# Mutating a nanobody against a HigA family antidote protein

The target was a bacterial addiction module antidote protein of the HigA family.

Target sequence: MRLPTHRAPTSPGEMLKEEFLEPFELTQAELSRRMRVTPRVVNEICQGKRAITPRTAILLSDVLGTQPDFWLHCRLKWDLWHEYKRMKRKIA

Starting nanobody (VHH), numbered sequentially along the chain: QVKLEESGGGLVQAGGSLRLSCAASGRTDSIIYIGWFRQTPGKERELVAAIRSYRGITHYADSVKGRFTISRDNAKSTVYLQMNSLKPEDTAVYYCAAFASDDYYRYWGPGTQVTVSS

Co-folded model of the target and the binder:
């Protein structure tokens, strides 16, 4: 896993929308049905209002064919970048 | 970086078949999926078919299900699109694309023209 860069990484919600939903014509409603979660869960992840938990990361991976930890690494890069920015530290 | 090279496009009569190839090189270990998109003038690129590296999950657009088959040669990092029962509406530039996890980038090949005459 790479450390945060000067440029903000792709957020988990943006990643889900831009690389998995839009190209594959998969709606939030259909994704939530396949994951067996409420549509609110998927919608809030896409909006950046809900963090991806280990449980949700596994469910996403099962449906989308990613490695089990892909989503957690995406969240980690996002959270670290914002925390460095909030702490006003230089980002390598 | 990932580099993609397509081959196999051309002119074919309706009902015919073509096989497209996409050879991936570079940092291919990070590829999450490779797929085929197509584009006609004045329209956005649309996904045709994709295969995921993890578990080999495939996806097809409804317009090509039952006619097109995506497959992968793991030993050579090559992905194939077998296009059968071709129709004039399949005429488009076909682009290979790969999404890589180490830089979260979707890479594109230069495209190959497929023309299906009636």
């Amino acid at each position: 896993m790479r450390l945060p860069t000067h440029r903000a990484p792709t957020s988990p919600g943006e990643m889900l929308k831009e690389e998995f939903l839009e190209p594959f014509e998969l709606t939030q409603a259909e994704l939530s049905r396949r994951m067996r979660v409420t549509p609110r869960v998927v919608n809030e992840i896409c909006q950046g209002k809900r963090a991806i938990t280990p449980r949700t990361a596994i469910l996403l991976s099962d449906v989308l064919g990613t490695q089990p930890d892909f989503w957690l690494h995406c969240r980690l890069k996002w959270d670290l970048w914002h925390e460095y920015k909030r702490m006003k530290r230089k980002i390598a | 970086q990932v580099k993609l090279e397509e081959s196999g496009g051309g002119l074919v009569q309706a009902g015919g078949s073509l096989r497209l190839s996409c050879a991936a090189s570079g940092r291919t270990d990070s590829i999450i999926y490779i797929g085929w998109f197509r584009q006609t003038p004045g329209k956005e690129r649309e996904l045709v078919a994709a295969i995921r590296s993890y578990r080999g999950i495939t996806h097809y657009a409804d317009s090509v299900k039952g006619r097109f088959t995506i497959s992968r040669d793991n030993a050579k990092s090559t992905v194939y699109l077998q296009m059968n029962s071709l129709k004039p509406e399949d005429t488009a530039v076909y682009y290979c694309a790969a999404f890589a996890s180490d830089d979260y980038y979707r890479y594109w090949g230069p495209g190959t023209q497929v023309t299906v005459s009636s």

Every structure and outcome below comes from computation, and no affinity was measured.

## Round 1: Y33V

Y33V, in the nanobody's CDR1, underperformed the starting design in silico. The tyrosine had hydrogen bonded to the target's E19 and rested against F24, both helical residues. The valine mutant could not be placed on the target with confidence, perhaps because valine is too short for either job. The starting design remained the reference, the best so far.

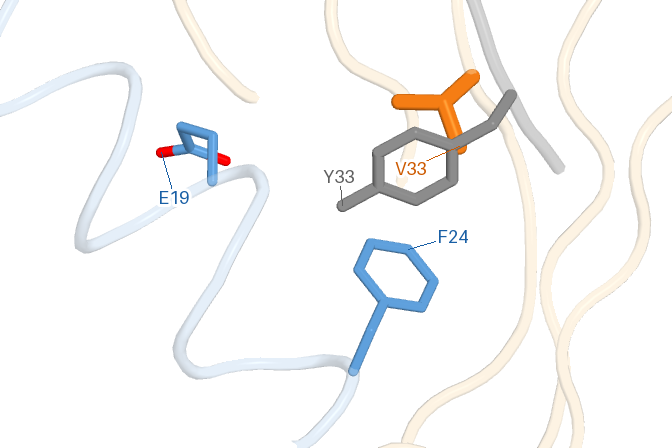
Y33V near target E19 and F24, with the old side chain gray, the new one orange and target residues blue. These views use one predicted model apiece and draw its polar contacts as dashes; only those that persist from model to model count as bonds in the text.

## Round 2: Y54F

In CDR2, Y54F left predicted binding about the same and was not kept. Tyrosine had lain along the target loop of G65, T66, Q67 and P68. Phenylalanine held only G65 and Q67, and the binder's F99 lost target F20. Neither the hydroxyl nor full coverage of this loop seemed essential.

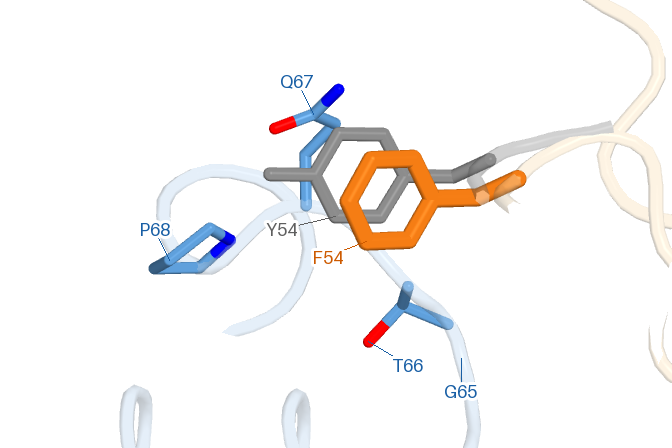
Y54F beside target G65, T66, Q67 and P68.

## Round 3: R106H

The CDR3 mutation R106H came out level with the reference, which stayed in place. Arginine had formed a salt bridge with target E19 and a hydrogen bond to the E18 backbone. Histidine hydrogen bonded to E19 instead, while binder F99 lost target F20. A neutral polar partner may be enough for that carboxylate.

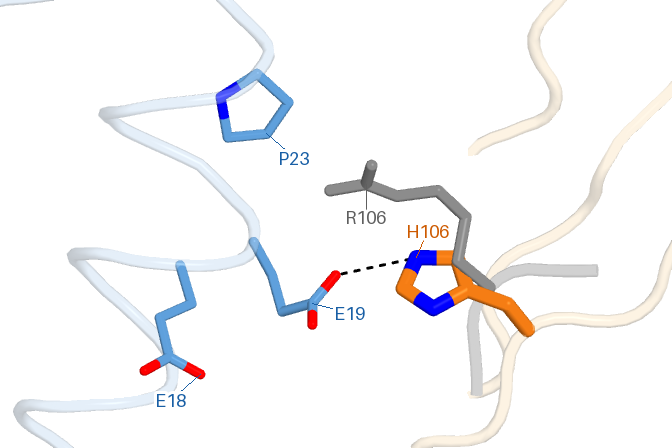
R106H with target E18, E19 and P23.

## Round 4: Y54L

Y54L made little difference to the prediction and was set aside. Leucine retained target G65, T66 and Q67 but missed P68. Next door, binder R55 gained packing against target D62 and hydrogen bonds to the S61 and D62 backbones. Position 54 apparently did not need an aromatic ring.

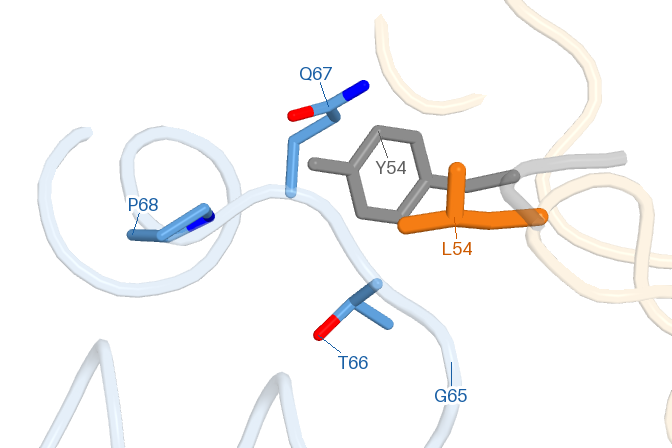
Y54L beside target G65, T66, Q67 and P68.

## Round 5: F99W

The calculation disfavored F99W in CDR3. Phenylalanine had sat against target M15, E19, F20 and F70, a mostly hydrophobic group of helical residues. Tryptophan yielded no reliable model of the complex, possibly because its larger ring system did not fit there. The mutation was discarded.

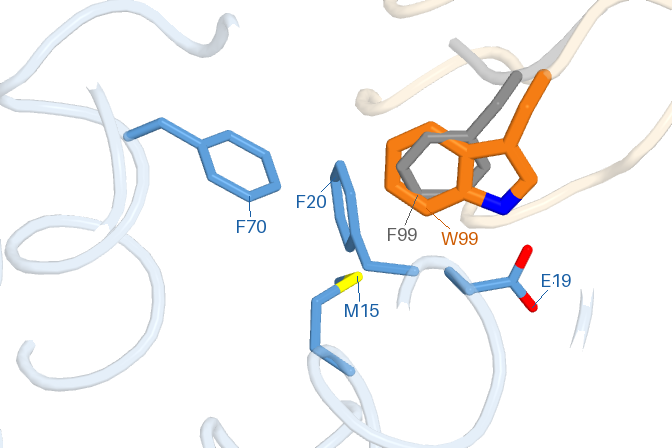
F99W with target M15, E19, F20 and F70.

## Round 6: Y104P

Y104P, also in CDR3, was predicted to bind better and became the reference. Tyrosine had touched target M15, F70 and K77, whereas proline made no consistent contact. Elsewhere, binder D102 gained a salt bridge with target K77, Y33 reached F20, and R52 hydrogen bonded to the V63 backbone. In exchange, binder Y54 lost T66, S101 lost F70, and R106 lost its bond to E18.

The benefit therefore looked indirect. Proline restricts the backbone, and it may have favored a CDR3 shape that presented its neighbors better.

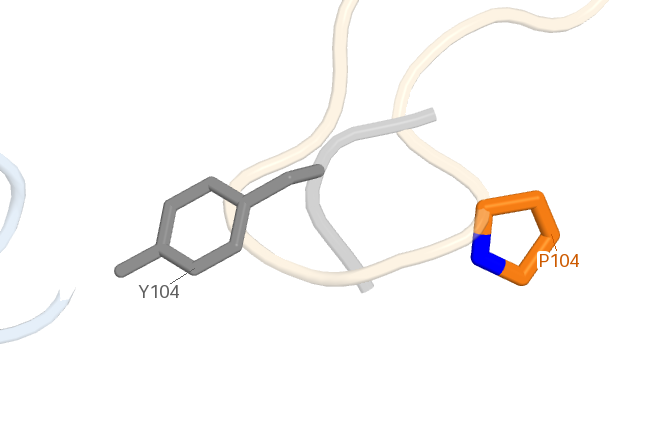
Y104P, with the old binder overlaid on the new pose and no target residue near enough to draw.

## Round 7: A100M

With A100M in CDR3, the design came out far behind in the prediction and was dropped. Alanine had only grazed target F70, and methionine found no lasting partner. The binder also lost the D102 salt bridge to K77, Y33's contact with F20 and Y105's with M15. The longer side chain may have disturbed the loop's shape.

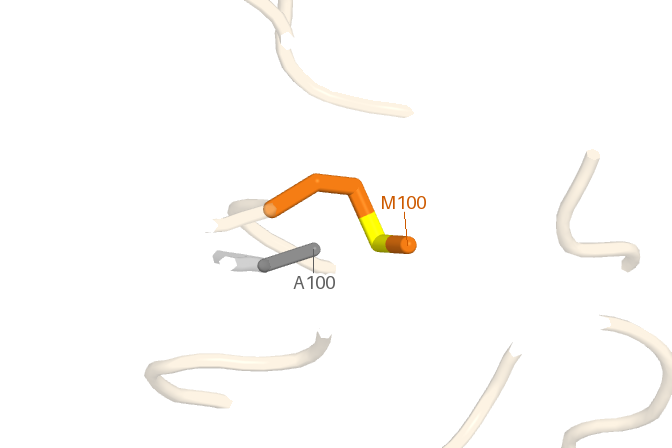
A100M, with no target residue near enough to draw.

## Round 8: F99V

F99V was neither favored nor disfavored, so phenylalanine stayed. Of target M15, E19, F20 and F70, valine reached only E19, and binder R52 lost its bond to V63. Meanwhile, binder Y54 picked up T66, S101 picked up F70, and Y105 picked up T10. Those gains may have offset the lost packing, and the site seemed to tolerate shrinking better than enlargement.

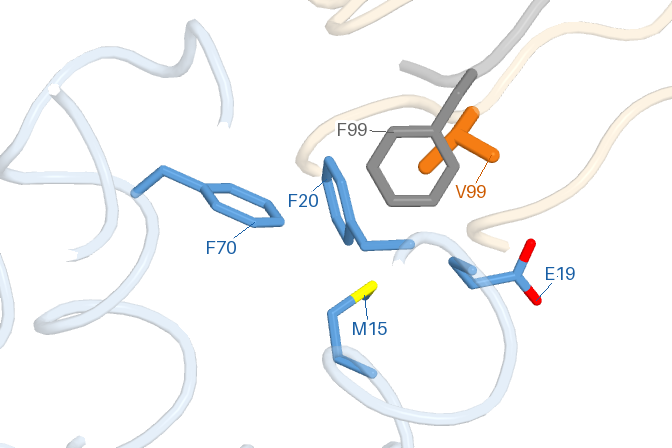
F99V with target M15, E19, F20 and F70.

## Round 9: I32L

Predicted binding was essentially unchanged by I32L in CDR1, and it was not adopted. Isoleucine had contacted target T66 and F70, while leucine kept just F70. The two are equally large and similarly hydrophobic, so the branching pattern probably mattered little here.

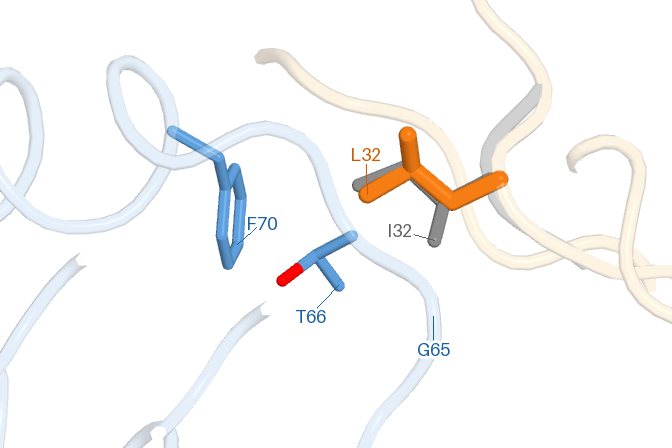
I32L near target G65, T66 and F70.

## Round 10: Y105K

The CDR3 mutant Y105K was predicted to bind worse and was not kept. Tyrosine had leaned on target M15 and F70, but lysine did not settle against anything on the target. Binder Y33 lost F20 and D102 lost K77, although P104 gained M15 and R106 regained its bond to E18. A charged side chain was probably a poor match for this nonpolar patch.

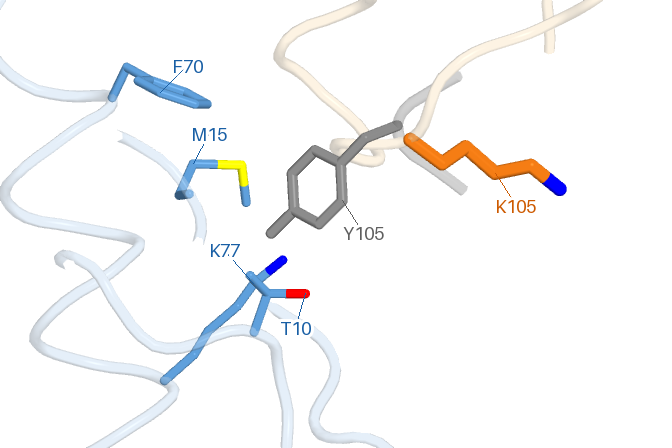
Y105K with target T10, M15, F70 and K77.

## Round 11: D103S

D103S, again in CDR3, underperformed by a wide margin in silico and was discarded. Aspartate had formed a salt bridge with R7, in a loop near the target's N terminus, and serine made no persistent contact. The binder's D102 also lost K77, Y33 lost F20 and Y105 lost M15, though R106 recovered its bond to E18. The charge pair may have helped anchor the whole CDR3.

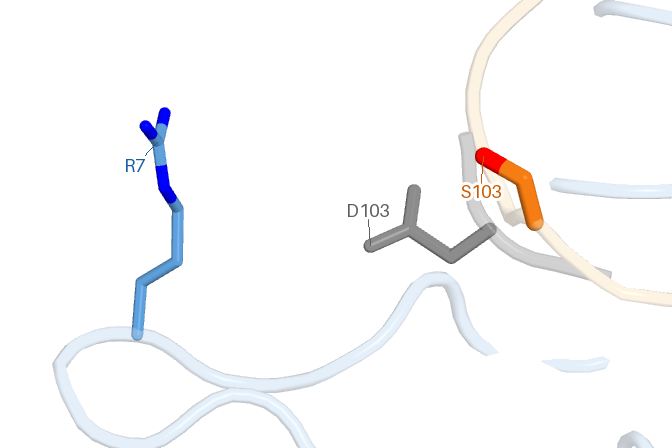
D103S and target R7.

## Round 12: Y33N

Y33N was strongly disfavored by the calculation and went no further. In this reference, tyrosine hydrogen bonded to the target's E19 backbone and nestled against F20 and F24. The asparagine mutant had no dependable binding pose. Asparagine can donate a hydrogen bond, so this result, together with valine's, suggested a need for reach and aromatic surface.

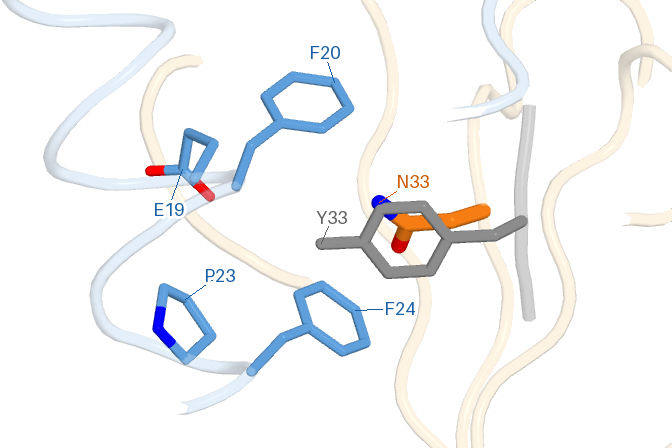
Y33N with target E19, F20, P23 and F24.

## Round 13: D102F

The prediction put the CDR3 mutation D102F far behind the reference, which was retained. The aspartate's salt bridge to target K77 disappeared, and phenylalanine established nothing in its place. Binder Y105 lost M15, while Y54 gained T66 and S101 gained F70. The extra packing apparently could not replace an acid facing that lysine.

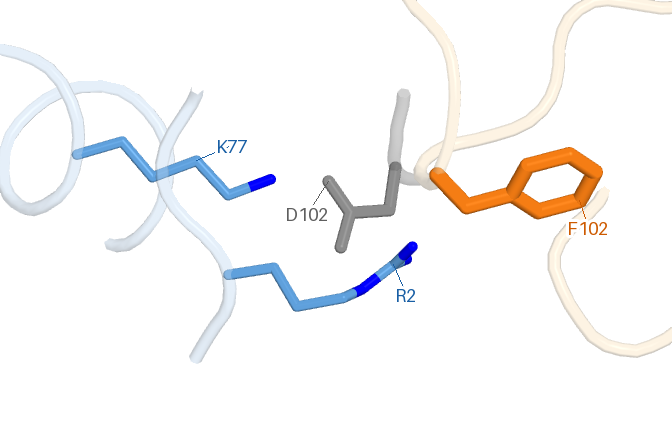
D102F with target R2 and K77.

## Round 14: R52M

R52M in CDR2 greatly outperformed the reference in silico and replaced it, with P104 carried along. Arginine had touched target L64 and hydrogen bonded to the V63 and L64 backbones. Methionine instead lay against G65 and T66. Binder Y54 traded G65 for T66, I57 gained G65, and Y105 gained T10.

Burying arginine's charge is costly when only backbone hydrogen bonds compensate for it. A flexible, uncharged side chain plausibly suited this junction of helix and loop better.

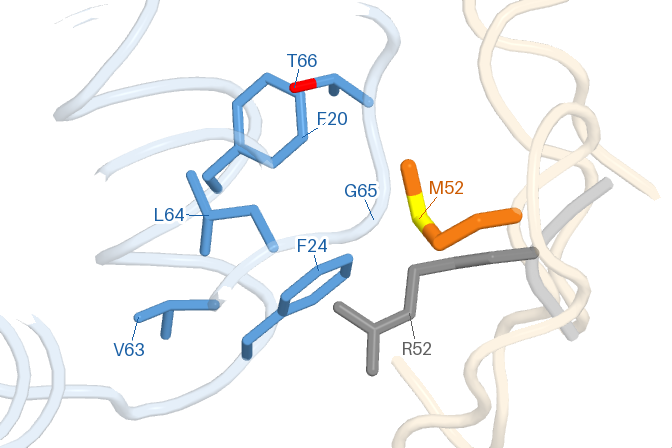
R52M with target F20, F24, V63, L64, G65 and T66.

## Round 15: Y33W

Y33W performed about as well as the reference in silico and was not taken forward. Tryptophan preserved the hydrogen bond to the target's E19 backbone and the packing on F20 and F24, while trading packing on E19 for P23. Binder I32 gained F20, Y54 gained P68 and P104 gained M15, but L47 lost P23, F99 lost F70 and D102 lost K77. The result fit the idea that position 33 needs a large aromatic able to donate a hydrogen bond.

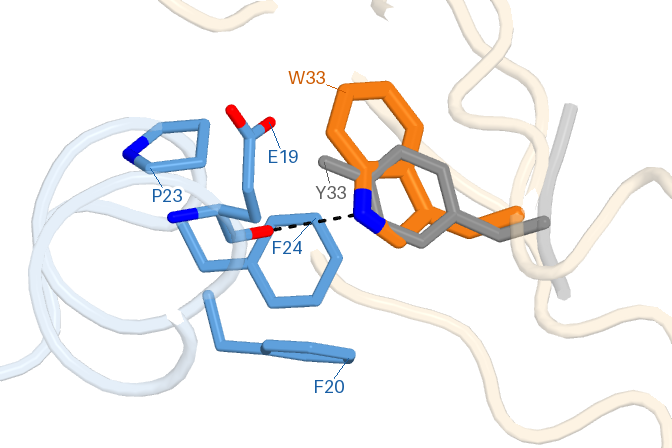
Y33W with target E19, F20, P23 and F24.

## Round 16: F99L

F99L came out ahead in the prediction and joined M52 and P104 in the reference. Leucine kept target M15, E19 and F20 but gave up F70, and binder I57 lost G65. These losses alone did not explain the improvement. With tryptophan disfavored and valine neutral, a medium-sized aliphatic residue may simply fit best, although those mutations were tested on earlier references.

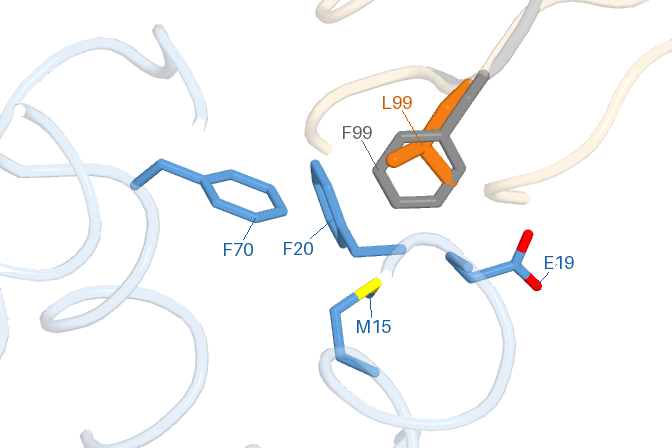
F99L with target M15, E19, F20 and F70.

## Round 17: Y105V

The calculation showed no real preference for Y105V, so tyrosine stayed. Valine kept target M15 and exchanged T10 for E19. Binder D103 gained contact with target P9 and hydrogen bonds to T10's backbone and side chain. Set beside the lysine result, this suggested that hydrophobic character mattered more than size at position 105.

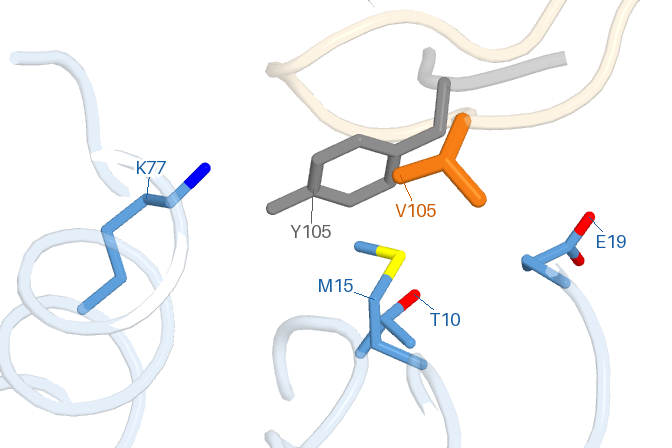
Y105V with target T10, M15, E19 and K77.

## Round 18: Y54F

Tried on the updated reference, Y54F was predicted to bind about equally well and was not kept. Tyrosine had covered target T66, Q67 and P68, and phenylalanine retained T66 and Q67. As before, the hydroxyl and the P68 contact appeared dispensable.

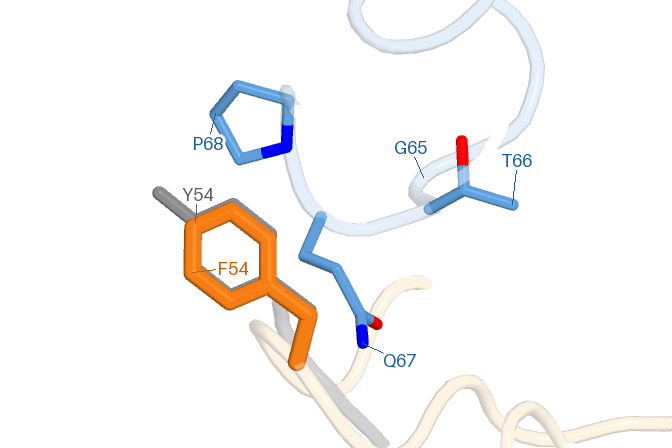
Y54F on the updated reference, beside target G65, T66, Q67 and P68.

## The best design and what the target wants

The best design carried R52M, F99L and Y104P. It was predicted to bind far better than the starting nanobody, with a confidently modelled interface.

Final sequence: QVKLEESGGGLVQAGGSLRLSCAASGRTDSIIYIGWFRQTPGKERELVAAIMSYRGITHYADSVKGRFTISRDNAKSTVYLQMNSLKPEDTAVYYCAALASDDPYRYWGPGTQVTVSS

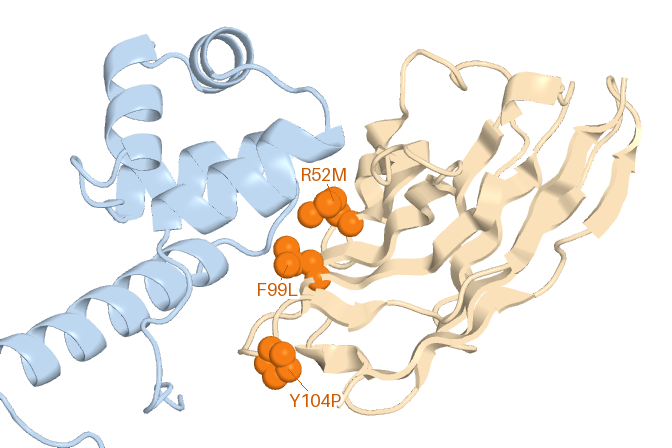
The final complex, with the target pale blue, the binder pale orange and the side chains that differ from the start as orange spheres.

The predictions favor hydrophobic coverage of the target's helical patch around M15, F20, P23 and F24. Binder position 33 did best as tyrosine or tryptophan, which touched F20 and F24 while hydrogen bonding to the E19 backbone. Leucine was favored at 99, and either tyrosine or valine served at 105, against M15. Binder F37, L47, A50 and H59 completed the packing around P23 and F24, but were never mutated.

At position 52, the calculation strongly preferred methionine to arginine, and in the final model it touched target F24, L64, G65 and T66. Nearby positions were more forgiving: 54 accepted tyrosine, phenylalanine or leucine along the target loop, and 32 accepted isoleucine or leucine against F70.

In CDR3, the predictions favor acids at 102 and 103, facing target K77 and R7, followed by proline at 104, probably for loop shape. Position 106 could meet target E19 with either arginine or histidine.

The predictions argue against small side chains at 33, tryptophan at 99, a long residue such as methionine at 100, lysine at 105, and giving up either aspartate at 102 or 103.